# Substitutions in a minibinder against a PqqD family peptide chaperone

The target was the HPr-rel-A system PqqD family peptide chaperone from Saprospirales.

Target sequence: MPDDPKLPSQKAPAMKLNPNIALSESGFLFHASTGDSYTVNPTGLHILQLIRQERSIQEIEETLTETYDLGELQAKEDVHDYLQYLRQLKIVIDE

Starting binder sequence: LPPESESEYGYLSGQYSFVYRDGRIIALLDGREASEQVQRDVRAAQRRFPDYFRRLRAALIAAAQ

Co-folded model of the target and the binder:
């Protein structure tokens, strides 16, 4: 979409699942651009599904806190670390 | 990679490998054939990304020689 990678992302992170990702309900993930494949556990799968639905980081954190018995700080740290890794692997991309 | 990415519920782990066996691509996890559900998921991925898997199949056949 942008021709210039210097365009700033929106303040609410506008992230999406890379369209070259195959993600199954069983937790199988295949990255067609790199050829890598991974197992995703149920919580990691839930987060990826929320990303695919274009939910905000705050909505994802709230879902973890509500669905799993996690403190608010733990949920923020887990989501931050996971998203950093997902971006590193190009599984999640910024718009 | 942060250690928290390997927590009990939260994360991406284990990588599959592929072999060509009996005329098809078979997913392995930890050196063993992955579950039947994963094999179905791999077939769905092949339908979605046929060019990648055509090249993968050729590479796997060549590596077995």
């Amino acid at each position: 979409m942008p021709d210039d990678p210097k365009l700033p992302s929106q303040k609410a992170p506008a992230m999406k699942l890379n369209p070259n990702i195959a993600l199954s309900e069983s937790g199988f993930l295949f990255h067609a651009s790199t050829g890598d494949s991974y197992t995703v556990n149920p919580t990691g799968l839930h987060i990826l599904q929320l990303i695919r639905q274009e939910r905000s980081i705050q909505e994802i954190e709230e879902t973890l806190t509500e669905t799993y018995d996690l403190g608010e700080l733990q949920a923020k740290e887990d989501v931050h670390d996971y998203l950093q890794y997902l971006r590193q692997l190009k599984i999640v991309i910024d718009e | 990679l942060p250690p928290e990415s390997e927590s009990e519920y939260g994360y991406l782990s284990g990588q599959y490998s592929f072999v060509y066996r009996d005329g098809r691509i078979i997913a392995l996890l930890d050196g063993r054939e992955a579950s039947e559900q994963v094999q179905r998921d791999v077939r769905a991925a092949q339908r979605r990304f046929p060019d990648y898997f055509r090249r993968l199949r050729a590479a796997l056949i060549a590596a077995a020689q």

All structures and effects on binding described here were predicted by a model, not measured in a laboratory.

## Round 1: D41E

D41E lengthened an aspartate in binder helix 2 that hydrogen-bonded to target S24 and S26 and lay against F28. The variant ranked lower than the starting design, which remained the running best. The model could not place it reliably on the target. Since the charge was unchanged, the extra methylene probably put the carboxylate out of register with the serines.

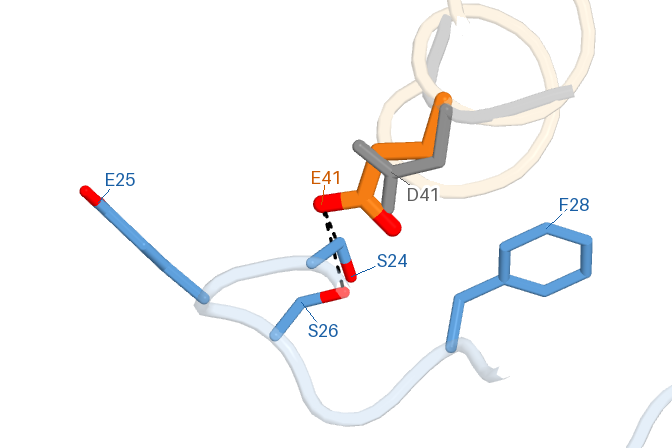
D41E, with the old side chain in gray, the new one in orange, and target S24, S26 and F28 in blue. In every panel, a dashed line is a polar contact in that particular model; the discussion ignores those that don't recur across predictions.

## Round 2: Y9R and Q15P

Binder Y9, in helix 1, had no persistent target contact, while the loop residue Q15 rested on target Y38. Together, Y9R and Q15P left the ranking about level and were not kept. R9 also found no lasting partner, P15 touched target D36 and Y38, and binder Y16 came off target F28. Neither original side chain seemed essential.

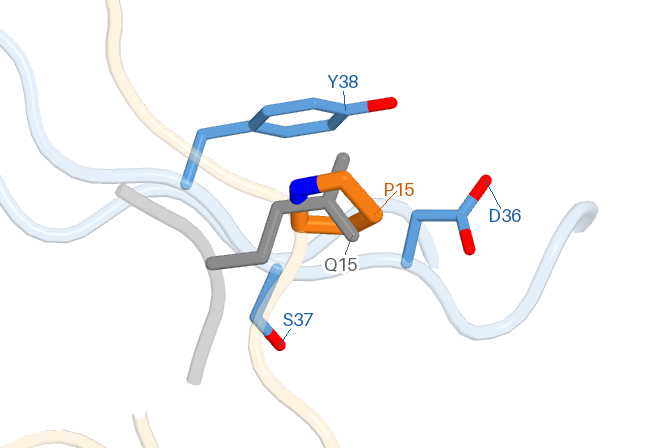
Q15P beside target D36, S37 and Y38.

## Round 3: P2E and Y52Q

P2E changed a binder loop residue with no regular contact, and Y52Q replaced a helix 3 ring lying on target F30 and G35. There was no clear predicted gain or loss, so the running best stood. Q52 met target A32 instead, and binder F18 settled against target S37. An aromatic ring at position 52 appeared dispensable.

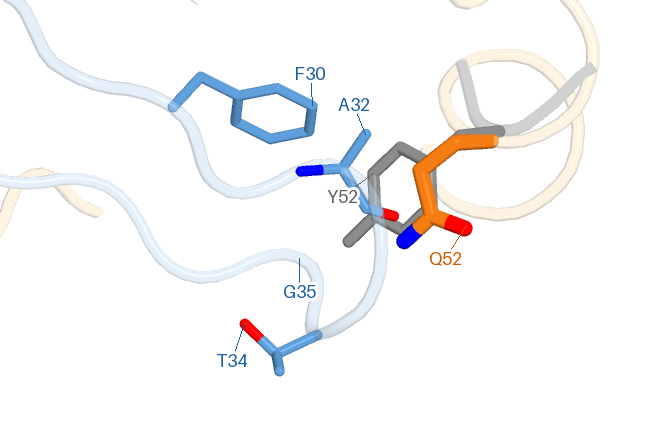
Y52Q with target F30, A32 and G35.

## Round 4: F18D and A45F

Binder F18, in strand 1, only grazed target S37, and binder A45, in helix 2, lightly brushed target A22, F28 and F30. Combining F18D with A45F brought a large predicted loss, and the pair was dropped. No dependable binding geometry emerged. The new phenylalanine may have crowded the target's rings, or the aspartate may have destabilized the binder's strand; the effects could not be separated.

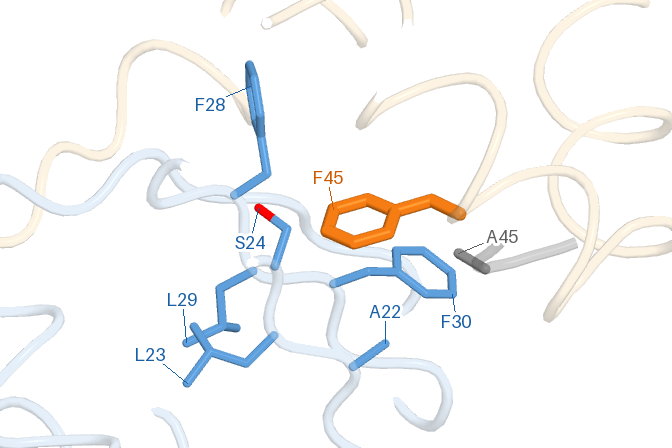
A45F among target residues including A22, F28 and F30.

## Round 5: F53V

In binder helix 3, F53V removed a ring that leaned on target F30. The result was a predicted loss, and F53 stayed. The variant's position on the target was uncertain. Valine is shorter than phenylalanine and not aromatic, so it plausibly could not reproduce the packing against F30.

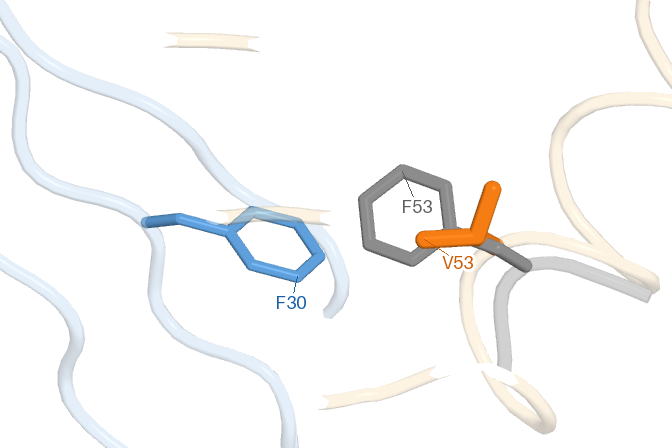
F53V next to target F30.

## Round 6: Y11K

Y11K replaced a binder helix 1 tyrosine that lay against target D78 and Y82, hydrogen-bonded to D78, and shared a backbone hydrogen bond with N41. It ranked about even with the running best and was not adopted. K11 only skimmed target T39, N41 and Y82. However, binder Y9 now touched target D78, and the backbone of binder G10 hydrogen-bonded to target Y82, so these neighbors may have compensated.

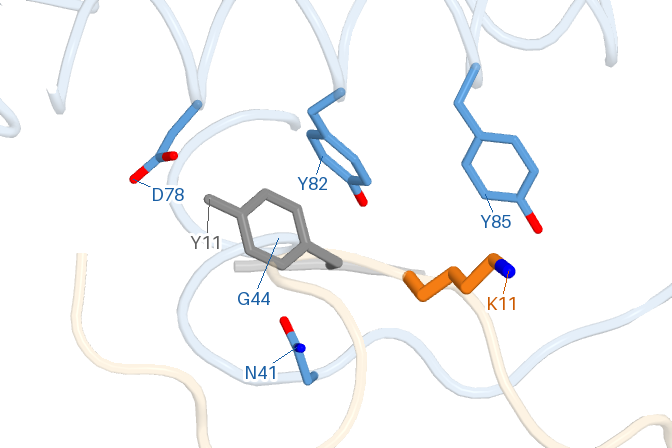
Y11K with target N41, D78, Y82 and Y85.

## Round 7: L12F

The binder loop residue L12 nestled against target Y38, V40 and Y85. Enlarging it through L12F made little difference to the ranking, and leucine was retained. F12 kept those partners and also reached target Y82, L86, L89 and I91. Binder F18 gained contact with target S37, but binder Y16 lost its hydrogen bond to target T39. This hydrophobic patch apparently had room for a ring, though filling it gave no net benefit.

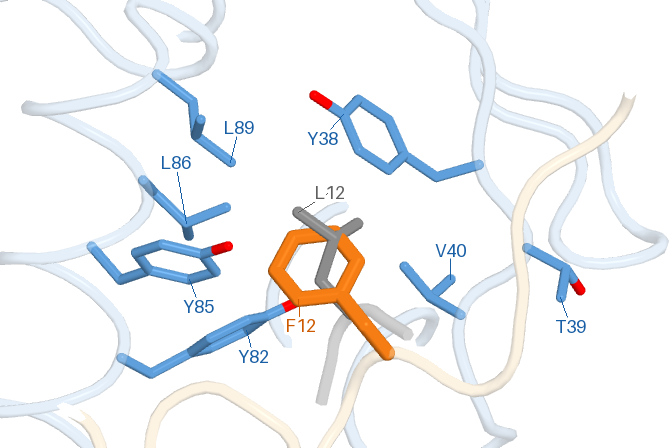
L12F among target Y38, V40, Y82, Y85, L86 and L89.

## Round 8: F49M and Y52H

Binder F49, in the loop before helix 3, spread across target N20, I21, A22, F30 and A32, while binder Y52 covered target F30 and G35. With F49M and Y52H, the design ranked far lower and was discarded. The model found no convincing arrangement for the complex. The earlier tolerance of Y52Q cast suspicion on trading the flat F49 ring for flexible methionine, but histidine could also have contributed.

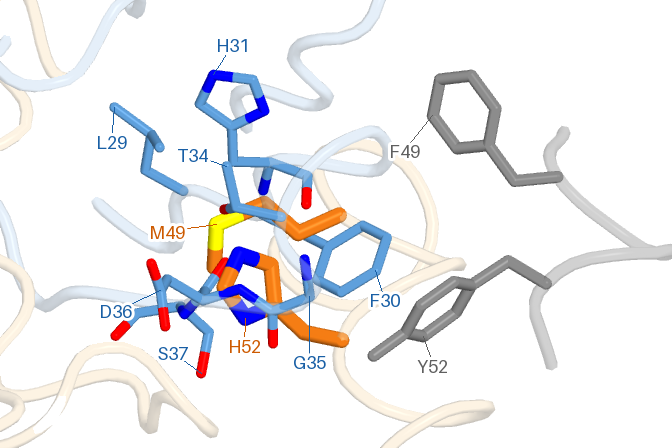
F49M and Y52H, laid onto the earlier design's pose, near target F30, H31 and G35.

## Round 9: F18Y

F18Y added a hydroxyl to the binder strand 1 ring that just reached target S37. This gave a predicted gain, and the variant became the running best. Y18 formed a hydrogen bond to S37. The likely benefit was that a marginal contact became a specific polar one while the ring, well suited to a strand, was preserved.

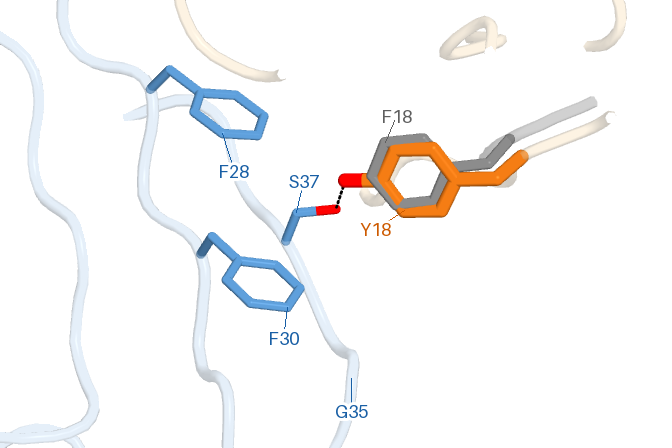
F18Y with target F28, F30, G35 and S37.

## Round 10: Q15D and A45V

In the new running best, binder Q15 rested on target Y38 from its loop, and binder A45 met target F30 from helix 2. Q15D and A45V together ranked far higher, and both were carried forward with F18Y. V45 touched both target F28 and F30, D15 had no persistent contact, and binder F49 lost touch with target A22. Valine may have filled a hydrophobic gap beside the target's rings, but neither substitution was tested alone, so the gain belonged to the pair.

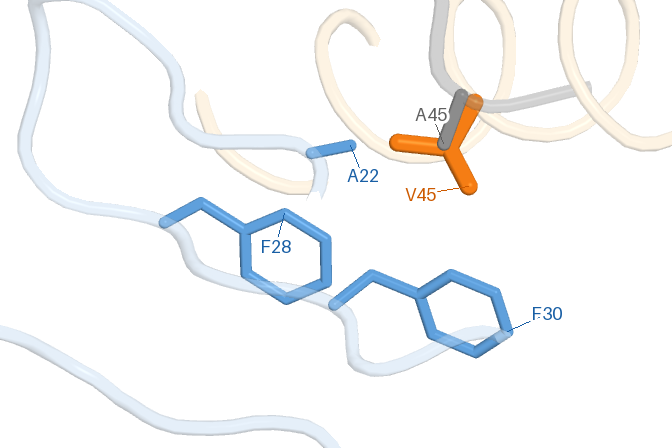
A45V beside target A22, F28 and F30.

## Round 11: V42S

V42S put a small polar side chain in binder helix 2, where valine had pressed on target F28. A large predicted loss followed, and V42 was kept. S42 scarcely reached the ring, the binder shifted on the target, and binder R48 lost its hydrogen bonds to the backbone of target P19 and I21. Nonpolar packing here probably helped position the whole helix.

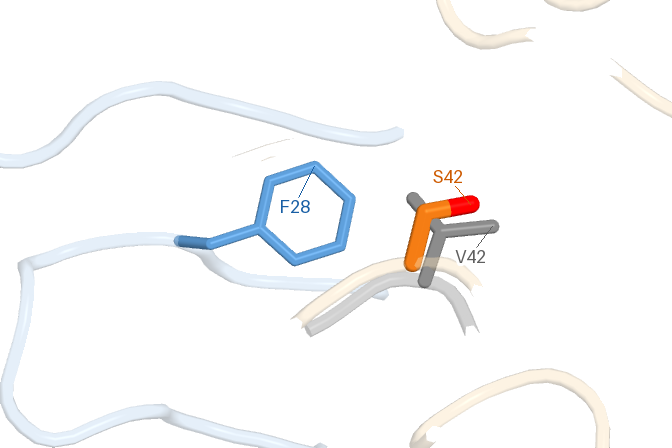
V42S next to target F28.

## Round 12: S7K

Binder S7, in helix 1, made only glancing contact with target D78. S7K ranked about the same, leaving the running best unchanged. Despite the nearby acid, K7 found no stable partner, and the backbone hydrogen bond from binder G10 to target N41 disappeared. Position 7 seemed to contribute little to the interface.

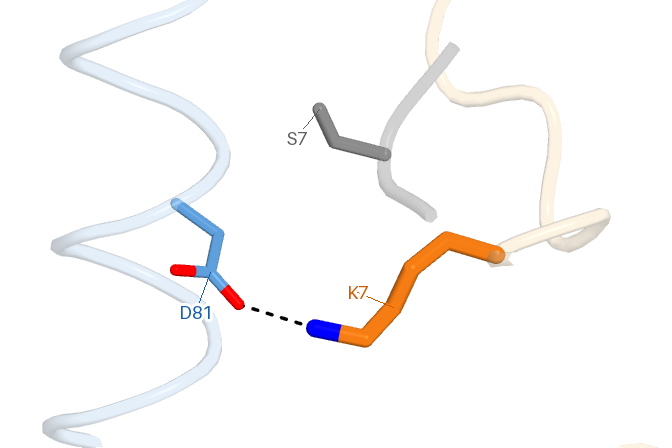
S7K near target D81, with the old binder laid onto the new pose.

## Round 13: Y16D

Y16D replaced a binder strand 1 tyrosine that stretched over target F28, S37, Y38 and T39 and hydrogen-bonded to T39. The variant ranked far lower and was set aside. Its docking could not be predicted with confidence. A short, charged aspartate presumably could not cover the same surface, and it is also a poor strand former.

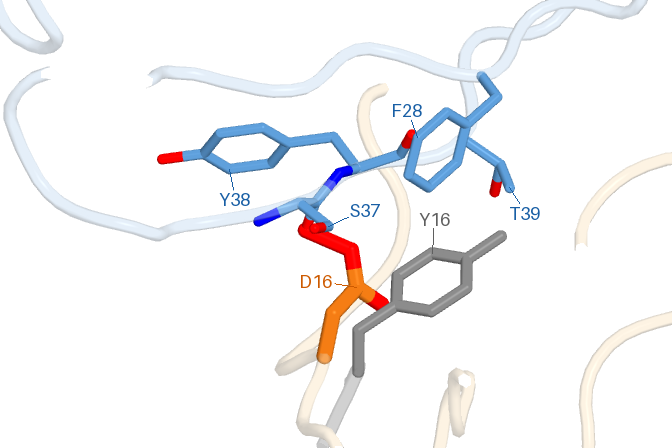
Y16D with target F28, S37, Y38 and T39.

## Round 14: Y52P

Y52P introduced proline into binder helix 3, at the tyrosine touching target F30 and G35. The predicted loss was large, and Y52 remained. P52 still contacted target F30 and reached A32, but binder L12, Q37 and R48 lost their respective interactions with target Y85, S26 and the I21 backbone. Because glutamine had been tolerated, the likely cause was backbone distortion: proline is rigid and lacks the amide hydrogen used in helical bonding.

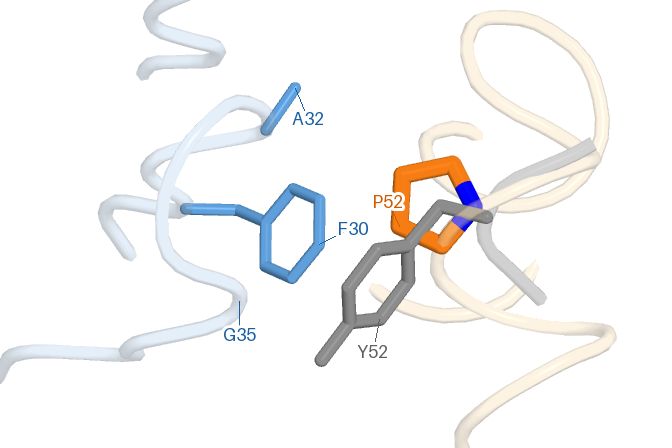
Y52P beside target F30, A32 and G35.

## Round 15: D41T

D41T removed the binder helix 2 carboxylate that bridged target S24 and S26 beside F28. It ranked far below the running best and was not kept. T41 still touched S24 and F28 but hydrogen-bonded to neither serine, and binder V45 slipped off target F28. Taken with D41E, this suggested that the site needed both the carboxylate and the short reach of aspartate.

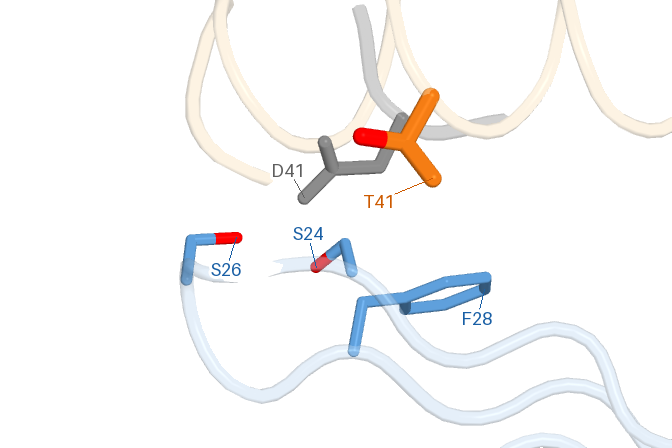
D41T with target S24, S26 and F28.

## Round 16: F53L

F53L exchanged the binder helix 3 ring on target F30 for leucine. This produced a large predicted loss, so the running best held. No reliable placement was obtained. Leucine is hydrophobic and favors helices, yet it lost ground as valine had, which pointed to a need for the size or flat face of phenylalanine.

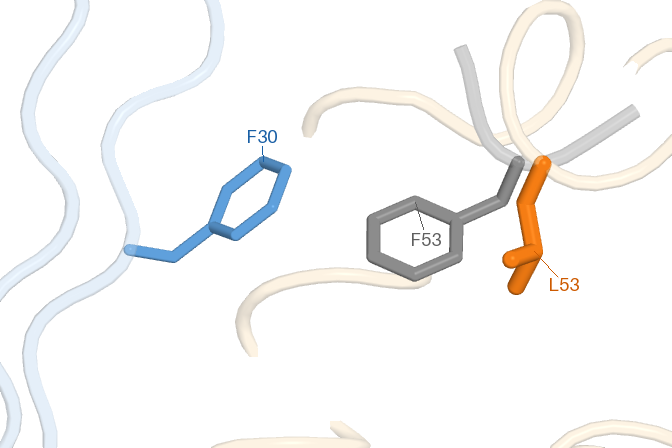
F53L, laid onto the earlier design's pose, next to target F30.

## Round 17: E8R and F53L

E8R reversed the charge of a binder helix 1 residue with no lasting target contact, while F53L again removed the ring on target F30. The pair ranked far lower and was dropped. The modelled complex was too uncertain to interpret. F53L alone had caused a large loss, so it could account for this one, and E8R offered no evident rescue.

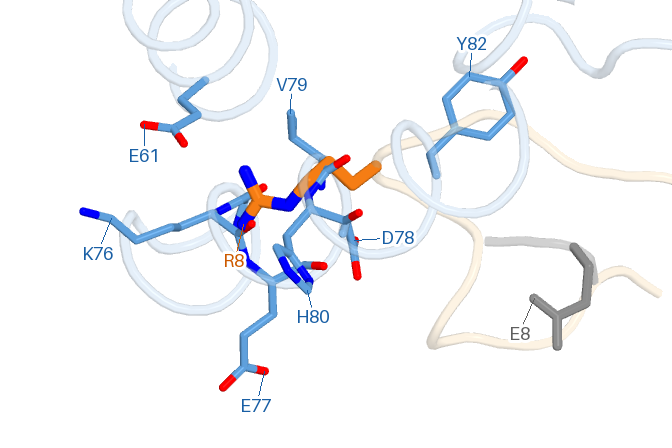
E8R, laid onto the earlier design's pose, with target residues including E77, D78 and Y82.

## The overall best design

The best design came from round 10 and carried Q15D, F18Y and A45V. It ranked far higher than the start, and its interface was predicted with confidence.

Final binder sequence: LPPESESEYGYLSGDYSYVYRDGRIIALLDGREASEQVQRDVRAVQRRFPDYFRRLRAALIAAAQ

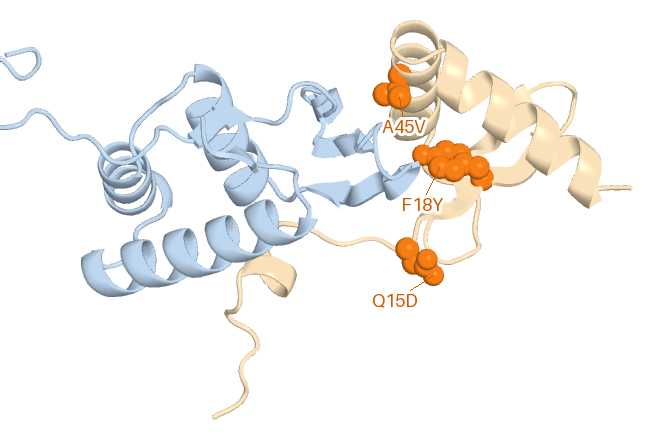
The whole final complex, with the target in pale blue, the binder in pale orange, and the side chains changed by Q15D, F18Y and A45V as orange spheres.

## What the target wanted from a binder

The predictions favored close nonpolar packing over target F28 and F30. Binder Y16, V38, V42 and V45 covered F28, while V45, F49, Y52 and F53 covered F30. Single substitutions supported tyrosine at binder position 16, valine at 42 and phenylalanine at 53. Support for F49, and for V45 with D15, came only from paired changes.

Around that patch, the predictions favored well-matched polar groups: binder D41 for target S24 and S26, and binder Y18 for target S37. The best model also held backbone hydrogen bonds from binder G10 and Y11 to target N41 and from binder S13 to target T39, with binder R48 bonding to the target backbone at P19 and I21. Either leucine or phenylalanine suited binder position 12, and positions 2, 7, 9 and 11 tolerated the changes tried.

The predictions argued against lengthening D41 or removing its carboxylate, placing small polar residues at binder positions 16 or 42, making 53 aliphatic, putting proline at 52, or combining F18D with A45F.